# Nanobody recognition of a Hyphomicrobiales transmembrane protein

The target, a transmembrane protein from Hyphomicrobiales or possibly one domain of it: MWRGSANIGLMCIGLLYLTAEVQGQAMTPMRGEITSYADEFAVRVAPHNPYRHRIEVAIRVYDEKFRPIRARVSDSRIGLAGGATRRVLVIVPFEGTRNRRVRICAESIPYPKATTRIRAQICGRFMARRVQ

The starting nanobody, numbered sequentially along its chain: QVKLEESGGGSVQTGGSLRLTCAASGRIFELIDLGWFRQAPGKEREFVSGINFFTNKKGYADSVKGRFTISRDNAKNTVDLQMNSLKPEDTAIYYCAAVVVVIDDGKITSKQYWGQGTQVTVSS

Predicted complex (target, then binder):
């Protein structure tokens, strides 16, 4: 429990301030602004498996209201060994707009055989601008 | 640092053609787009055409569609702009431009780099 977990010394009194190194699905980068000369933009993201066991990660793209949007993803479902990271290319059309805000999410079920299955989702937020 | 070198500018009569070439060199880390802008006297620099290197999609300003064609050479990090049916309003300094991704403090940003420009003059 204490092995590499940041500073969780549970005390009944006083405030415990943590740099929360929370276990869960991770991805980098988590934000950005992209300029494109074309009617599509590309973002490379790197989902990471923080667990010691293998997980399957899906990369999905949504708008700001979490509605799915059309995108091309180089590897939309990937298996990640414990501690592994994989770079994934995501390509999103502007569909006639000059600016587009998207969420690129890494999604998994870390313990798929558990009685209660927890879905993990972490999303980066990106704004792209088409120059033309 | 990315270095951009333009070539192929010059003078031509209305209806003529020119071909511009831009070569990108140096530390090209995450080169995303390569393309062309132009600036006519007394005007702001405007986008002309570009190619995204990840998607191979092309972009054109409305004023040049059907007359200009951009192409790339994957082996050389170069793009060419074939300019046909030139008009006096195409007269400008043409700048090669590149978009490079930078990751800073966990955030992606785009930086643009510029060439020194090449003059294109279209006479009546």
């Amino acid at each position: 429990m204490w092995r590499g977990s940041a500073n969780i010394g549970l005390m009944c009194i006083g405030l415990l301030y943590l740099t929360a190194e929370v276990q869960g699905q991770a991805m980098t980068p988590m934000r950005g602004e992209i300029t494109s000369y074309a009617d599509e933009f590309a973002v490379r993201v790197a989902p990471h498996n923080p667990y010691r066991h293998r997980i399957e990660v899906a990369i999905r793209v949504y708008d700001e209201k979490f509605r799915p949007i059309r995108a091309r993803v180089s590897d939309s479902r990937i298996g990640l060994a414990g501690g592994a990271t994989r770079r994934v290319l995501v390509i999103v059309p502007f569909e006639g707009t000059r600016n587009r805000r998207v969420r690129i999410c890494a999604e998994s079920i870390p313990y798929p055989k558990a009685t209660t299955r927890i879905r993990a989702q972490i999303c980066g937020r990106f704004m792209a601008r088409r120059v033309q | 640092q990315v270095k951009l070198e333009e070539s192929g500018g010059g003078s031509v009569q209305t209806g003529g053609s020119l071909r511009l070439t831009c070569a990108a060199s140096g530390r090209i880390f995450e080169l995303i787009d390569l393309g062309w802008f132009r600036q006519a006297p007394g005007k702001e620099r405007e986008f002309v055409s570009g190619i995204n290197f990840f998607t191979n999609k092309k972009g054109y300003a409305d004023s040049v569609k059907g007359r200009f064609t951009i192409s790339r050479d994957n082996a050389k990090n170069t793009v060419d702009l074939q300019m046909n049916s030139l008009k006096p309003e195409d007269t400008a300094i043409y700048y090669c431009a590149a978009v490079v991704v930078v990751i800073d403090d966990g955030k992606i940003t785009s930086k643009q780099y510029w060439g020194q420009g090449t003059q294109v003059t279209v006479s009546s």

All structures and outcomes described here are computed predictions, and none has been measured experimentally.

1. The first candidate adds G50L and G106L to the starting nanobody, which serves as the baseline, and the predicted effect is strongly negative. In the baseline, Gly50 of CDR2 grazes target Tyr37, and Gly106 of CDR3 grazes target Pro29, Met30 and Arg31. The mutant has no reliable bound model. Leucine may crowd either site, but the pairing hides which matters more.

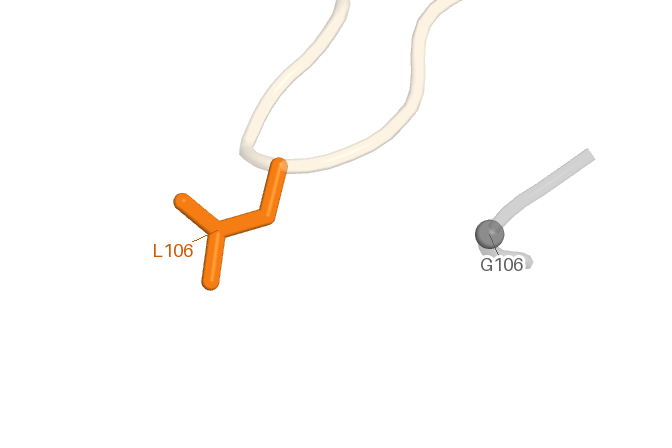
G106L, with the variant laid onto the earlier pose, the old side chain gray, the new one orange, and no target residue (blue in the close-ups) near enough to draw. These views use one predicted model apiece and draw its polar contacts as dashes; a bond that most other predictions lack is treated as absent in the text.

2. V99T with S110V, both in CDR3, is strongly disfavored by the calculation. Binder Val99 normally rests against target Thr35 and Tyr37, while binder Ser110 touches Thr35 and hydrogen-bonds to its backbone. The mutations make a nonpolar contact polar and remove a bonding hydroxyl. Either could explain why no dependable pose emerges.

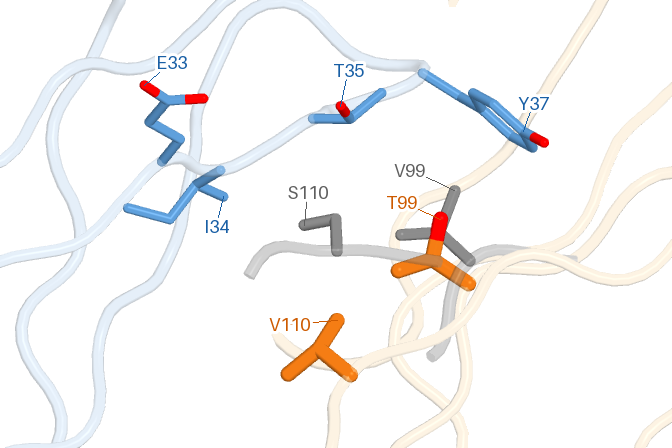
V99T and S110V, laid onto the earlier pose, with target Glu33, Ile34, Thr35 and Tyr37.

3. For G106L alone, the predicted effect is negative. The leucine reaches target Gln25 and Thr28, and its backbone bonds to that of target Met30. Binder Gln112 also settles against target Tyr37. However, binder Tyr60 loses its backbone hydrogen bond to target Gln132, and binder Ser110 loses its packing against target Thr35, suggesting a shifted fit. The milder outcome implies that G50L adds to the damage in candidate 1.

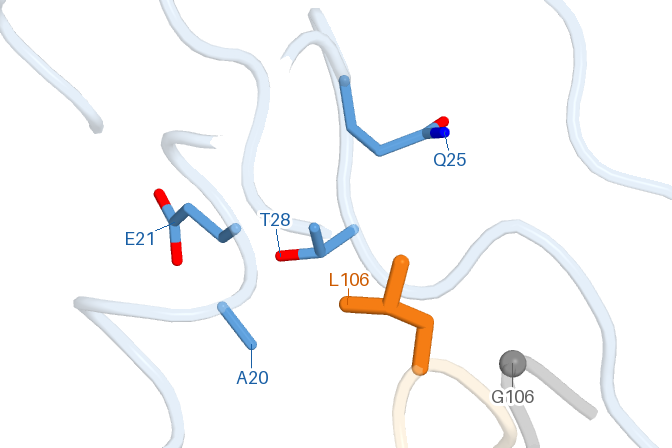
G106L, with the old binder laid onto the new pose, near target Ala20, Glu21, Gln25 and Thr28.

4. The calculation strongly disfavors V99R with I108M. Baseline Ile108 in CDR3 lies among target Pro29, Gly32, Ile34 and Phe126, and pairs its backbone with target Arg31 and Glu33. The candidate cannot be placed with confidence. A long, charged arginine may suit the Val99 site poorly, although the flexible methionine could also contribute.

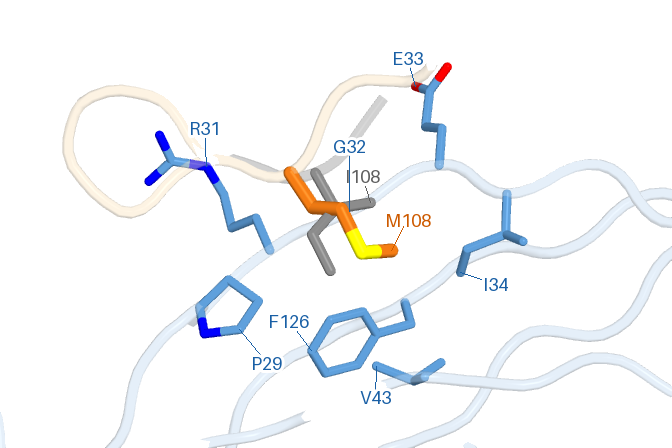
I108M with target Pro29, Arg31, Gly32, Glu33, Ile34, Val43 and Phe126.

5. F54L, in CDR2, has an essentially neutral predicted effect and is not kept. Binder Phe54 covers target Ala42, Arg44 and Leu89, whereas leucine retains only Ala42. Binder Ser110 also loses its packing against target Thr35. The ring's wider reach appears dispensable in this design.

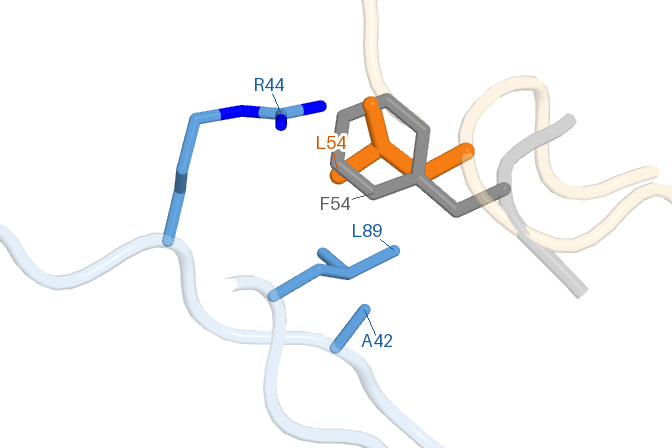
F54L with target Ala42, Arg44 and Leu89.

6. K58V with S110W has a strongly negative predicted effect. Baseline Lys58 in CDR2 only brushes target Ala38, while Ser110 bonds to the backbone of target Thr35. No credible complex is obtained. As in candidate 2, the serine hydroxyl is lost, here to a bulky ring, which makes position 110 a suspect without isolating it.

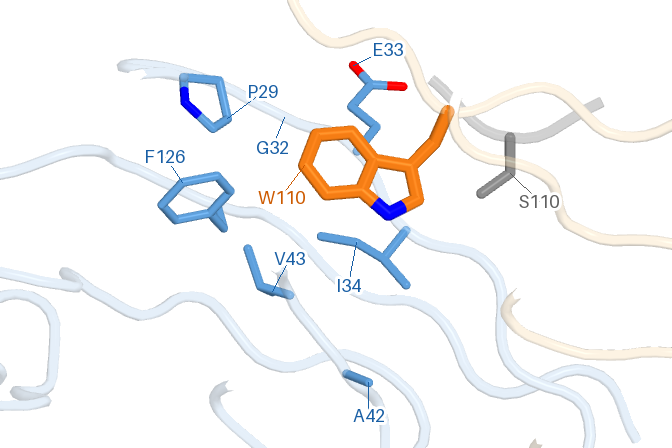
S110W with target Pro29, Gly32, Glu33, Ile34, Ala42, Val43 and Phe126.

7. Q112W, in CDR3, is strongly disfavored. The baseline glutamine hydrogen-bonds to target Tyr37, and replacing it is enough to leave the bound pose uncertain. Tryptophan is larger and more rigid than the amide it displaces, so it probably cannot fit beside the tyrosine while preserving that bond.

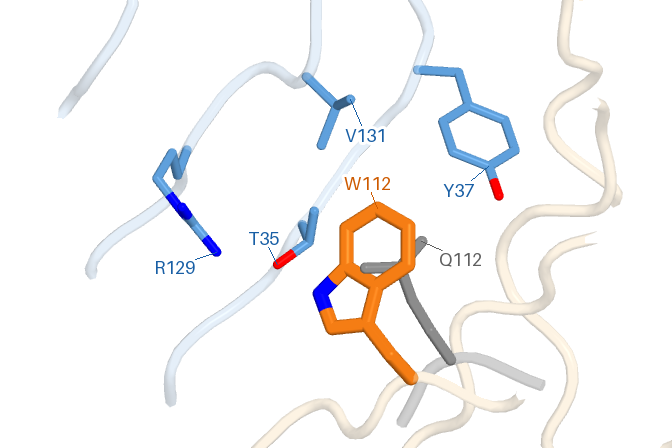
Q112W with target Thr35, Tyr37, Arg129 and Val131.

8. With E30F and G50V, the predicted effect is strongly negative. Phenylalanine cannot maintain the salt bridge between binder Glu30 in CDR1 and target Arg44, and valine adds bulk where binder Gly50 skims target Tyr37. No reliable pose remains. The result echoes candidate 1, but the lost charge pair is also a plausible cause.

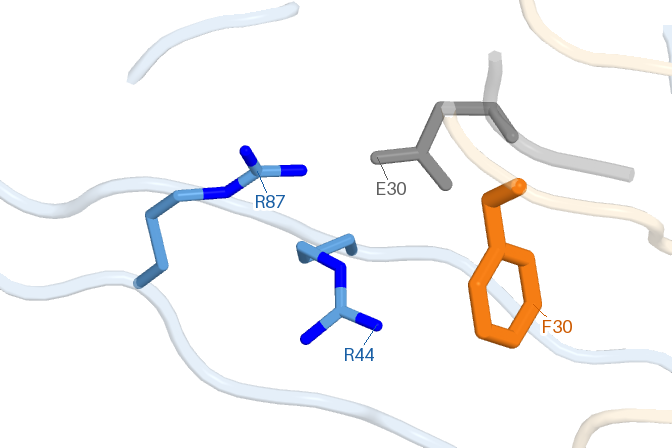
E30F, laid onto the earlier pose, with target Arg44 and Arg87.

9. The calculation disfavors K57H in CDR2. Binder Lys57 lies against target Glu40, and histidine keeps this contact while adding a hydrogen bond. The contacts therefore do not explain the decline. One possibility is that this acidic neighbor prefers lysine's positive charge to a mostly neutral ring.

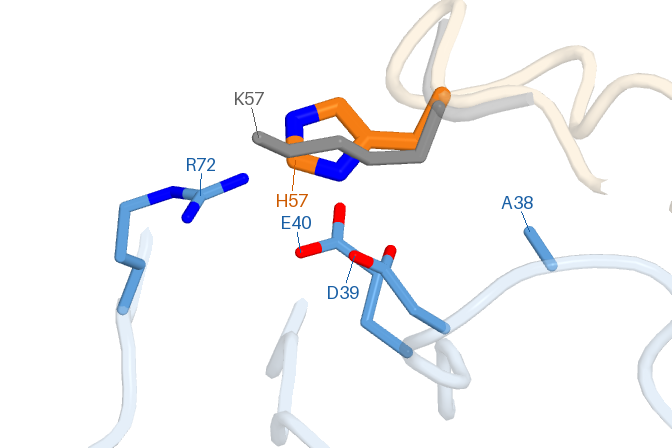
K57H with target Ala38, Asp39, Glu40 and Arg72.

10. D33S with K57F is strongly disfavored by the calculation. Baseline Asp33 in CDR1 touches target Tyr37 and hydrogen-bonds to its backbone. Serine may be too short to do the same, and phenylalanine removes the positive charge beside target Glu40. Without a trustworthy model of the complex, the two effects cannot be separated.

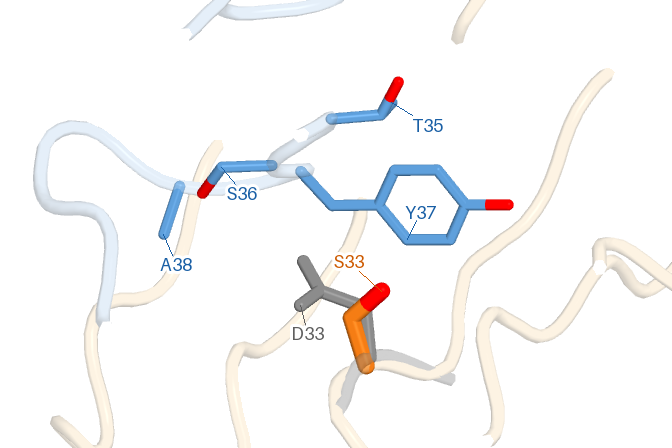
D33S, laid onto the earlier pose, with target Thr35, Ser36, Tyr37 and Ala38.

11. The predicted effect of V99H is negative. Histidine still meets target Thr35 and Tyr37. Binder Lys107 gains a salt bridge to target Glu33, and binder Ser110 trades packing against Thr35 for a hydrogen bond to it. In the framework, however, binder Phe47 leaves target Val131 and binder Tyr60 loses its bond to target Gln132. The larger, polar ring seems to disturb the seating of the nanobody.

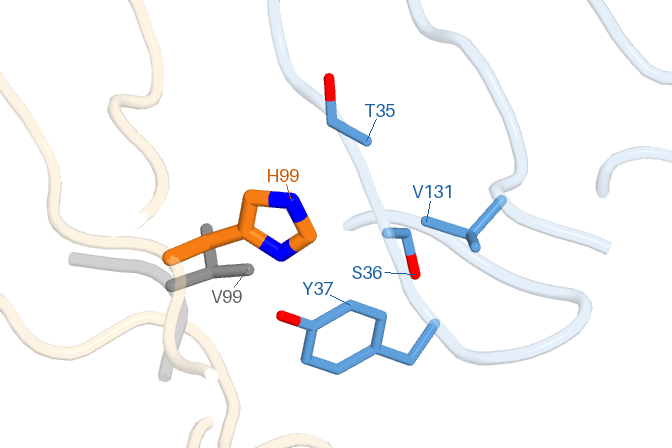
V99H with target Thr35, Ser36, Tyr37 and Val131.

12. I108L is favored by the calculation and becomes the baseline. Leucine preserves the backbone pairing with target Arg31 and Glu33 and the contacts with target Pro29 and Ile34, but gives up those with target Gly32 and Phe126. The contacts alone do not account for the gain. Moving the branch point away from the backbone may allow a more comfortable fit.

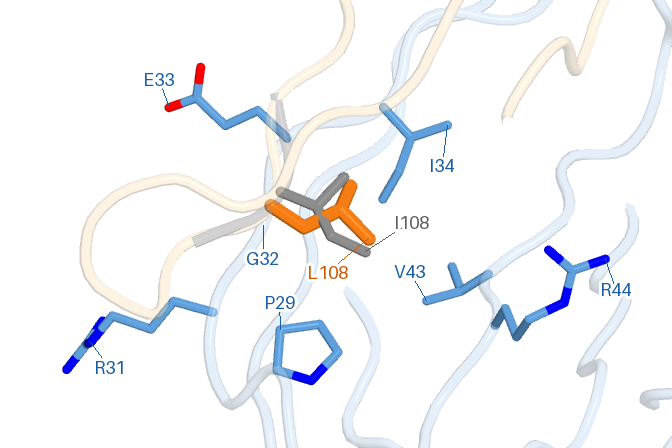
I108L with target Pro29, Arg31, Gly32, Glu33, Ile34, Val43 and Arg44.

13. For D33N with K107Y, the predicted effect is positive, and both mutations join the baseline. Like the aspartate, binder Asn33 touches target Ser36 and Tyr37 and bonds to the Tyr37 backbone. It also bonds to the backbone of target Thr35, plausibly because an amide can donate as well as accept. In CDR3, Tyr107 extends the lysine's contact with target Arg31 to Gly32, and binder Gly106 gains backbone pairing with Arg31. Neither mutation can be credited alone.

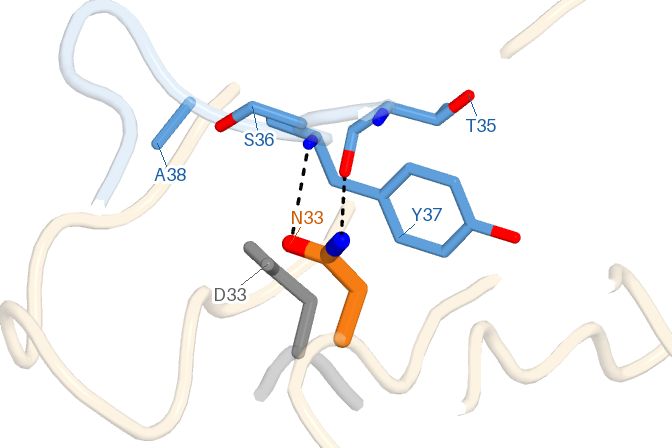
D33N with target Thr35, Ser36, Tyr37 and Ala38.

14. F53L leaves the prediction about where it was, and the baseline stands. Neither side chain at this CDR2 position makes lasting contact with the target, which probably explains why one hydrophobic residue serves as well as the other.

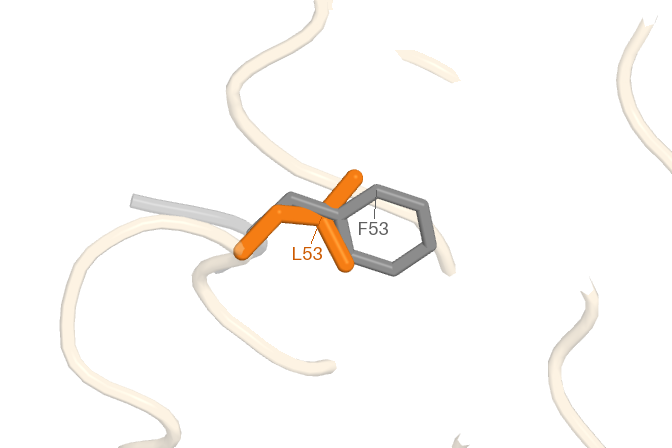
F53L, with no target residue near enough to draw.

15. The calculation strongly disfavors G59W with L108G. Baseline Gly59 in CDR2 lightly touches target Tyr37, Ala38 and Gln132, where tryptophan may find little room. Glycine at binder position 108 removes the side chain lying against target Pro29 and Ile34 and could loosen the backbone pairing. Either change might underlie the lack of a convincing pose.

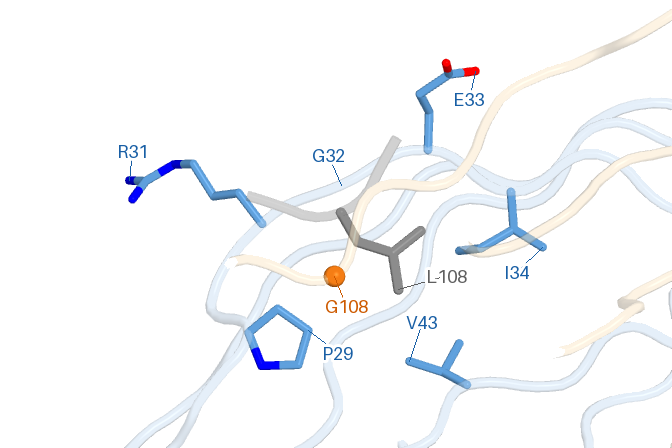
L108G, laid onto the earlier pose, with target Pro29, Arg31, Gly32, Glu33, Ile34 and Val43.

16. I32T, in CDR1, has a strongly positive predicted effect and becomes the baseline. Binder Ile32 only skims target Ile34 and Thr35, and threonine skims just Thr35. The gains appear in CDR2, where Asn52 bonds to the backbone of target Glu40 and Thr55 meets target Glu40 and Phe41. Binder Leu108 meanwhile loses contact with target Ile34. The smaller, more polar residue seems to act indirectly, letting the neighboring loop settle against the target.

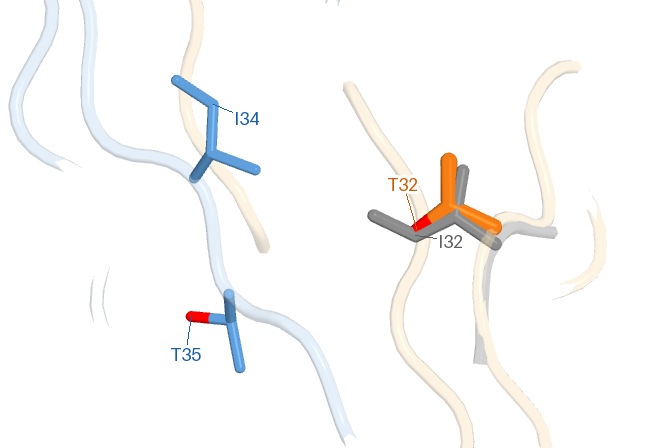
I32T with target Ile34 and Thr35.

17. V99I with Y107L is neither favored nor disfavored, and is not kept. Binder Ile99 preserves valine's contacts with target Thr35 and Tyr37. Binder Leu107 still touches target Arg31 but lacks the tyrosine's contact with Gly32 and its hydrogen bond to target Glu33. Binder Glu30 gains a salt bridge to target Arg44. The mutations may each be tolerated, or their effects may cancel.

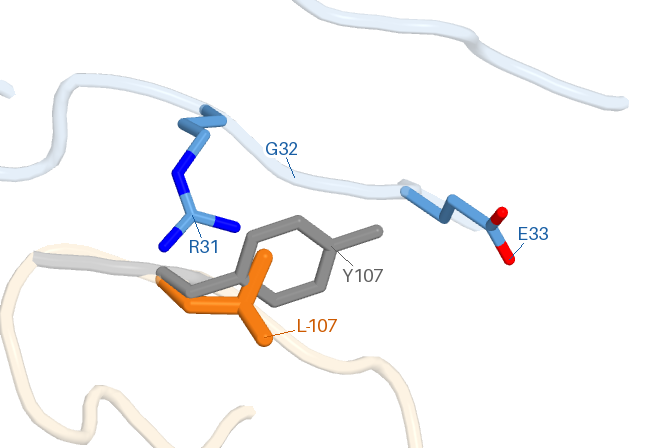
Y107L with target Arg31, Gly32 and Glu33.

The best design is candidate 16, which carries I32T, D33N, K107Y and I108L. It is strongly favored over the start, and its interface is predicted with confidence. Its sequence is: QVKLEESGGGSVQTGGSLRLTCAASGRIFELTNLGWFRQAPGKEREFVSGINFFTNKKGYADSVKGRFTISRDNAKNTVDLQMNSLKPEDTAIYYCAAVVVVIDDGYLTSKQYWGQGTQVTVSS

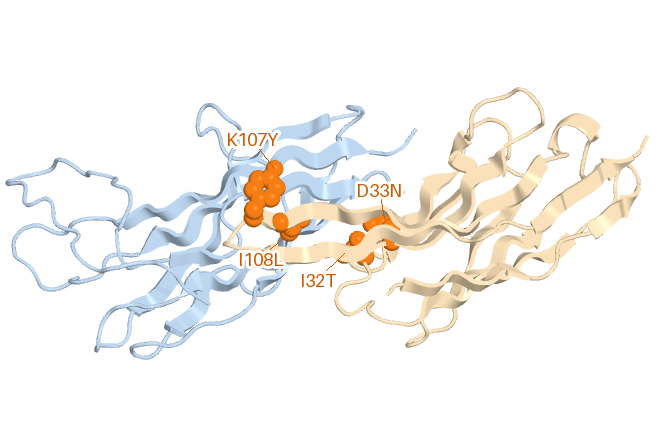
The final complex, with the target pale blue, the binder pale orange and the side chains that differ from the start shown as orange spheres.

The predictions favor a binder whose CDR3 follows the target backbone from Met30 to Thr35, pairing with it through binder Gly106, Leu108 and Ser110. Glycine is preferred to leucine at 106, and leucine to isoleucine at 108, beside target Pro29. Small, polar Ser110 appears worth retaining, although it is changed only in pairs. Binder Tyr107 suits target Arg31 to Glu33 but is not shown to be essential.

Target Tyr37 is the other focus. The favored arrangement surrounds it with binder Phe37, Phe47 and Ala97, a compact aliphatic residue at 99, and hydrogen-bonding amides at 33 and 112. Threonine at binder position 32 gives the largest predicted gain, apparently by helping binder Asn52 and Thr55 engage target Glu40 and Phe41. At the edges, the favored design keeps binder Lys57 beside target Glu40 and binder Glu30 in a salt bridge with target Arg87, while positions 53 and 54 accept leucine as well as phenylalanine.

The calculations argue against tryptophan at binder position 112 and histidine at 57 or 99. Less directly, they warn against enlarging binder Gly50 or Gly59 and against removing the side chain at 108. Added bulk and new hydrogen bonds are not favored for their own sake, and the gains here come from modest changes that preserve the backbone pairing.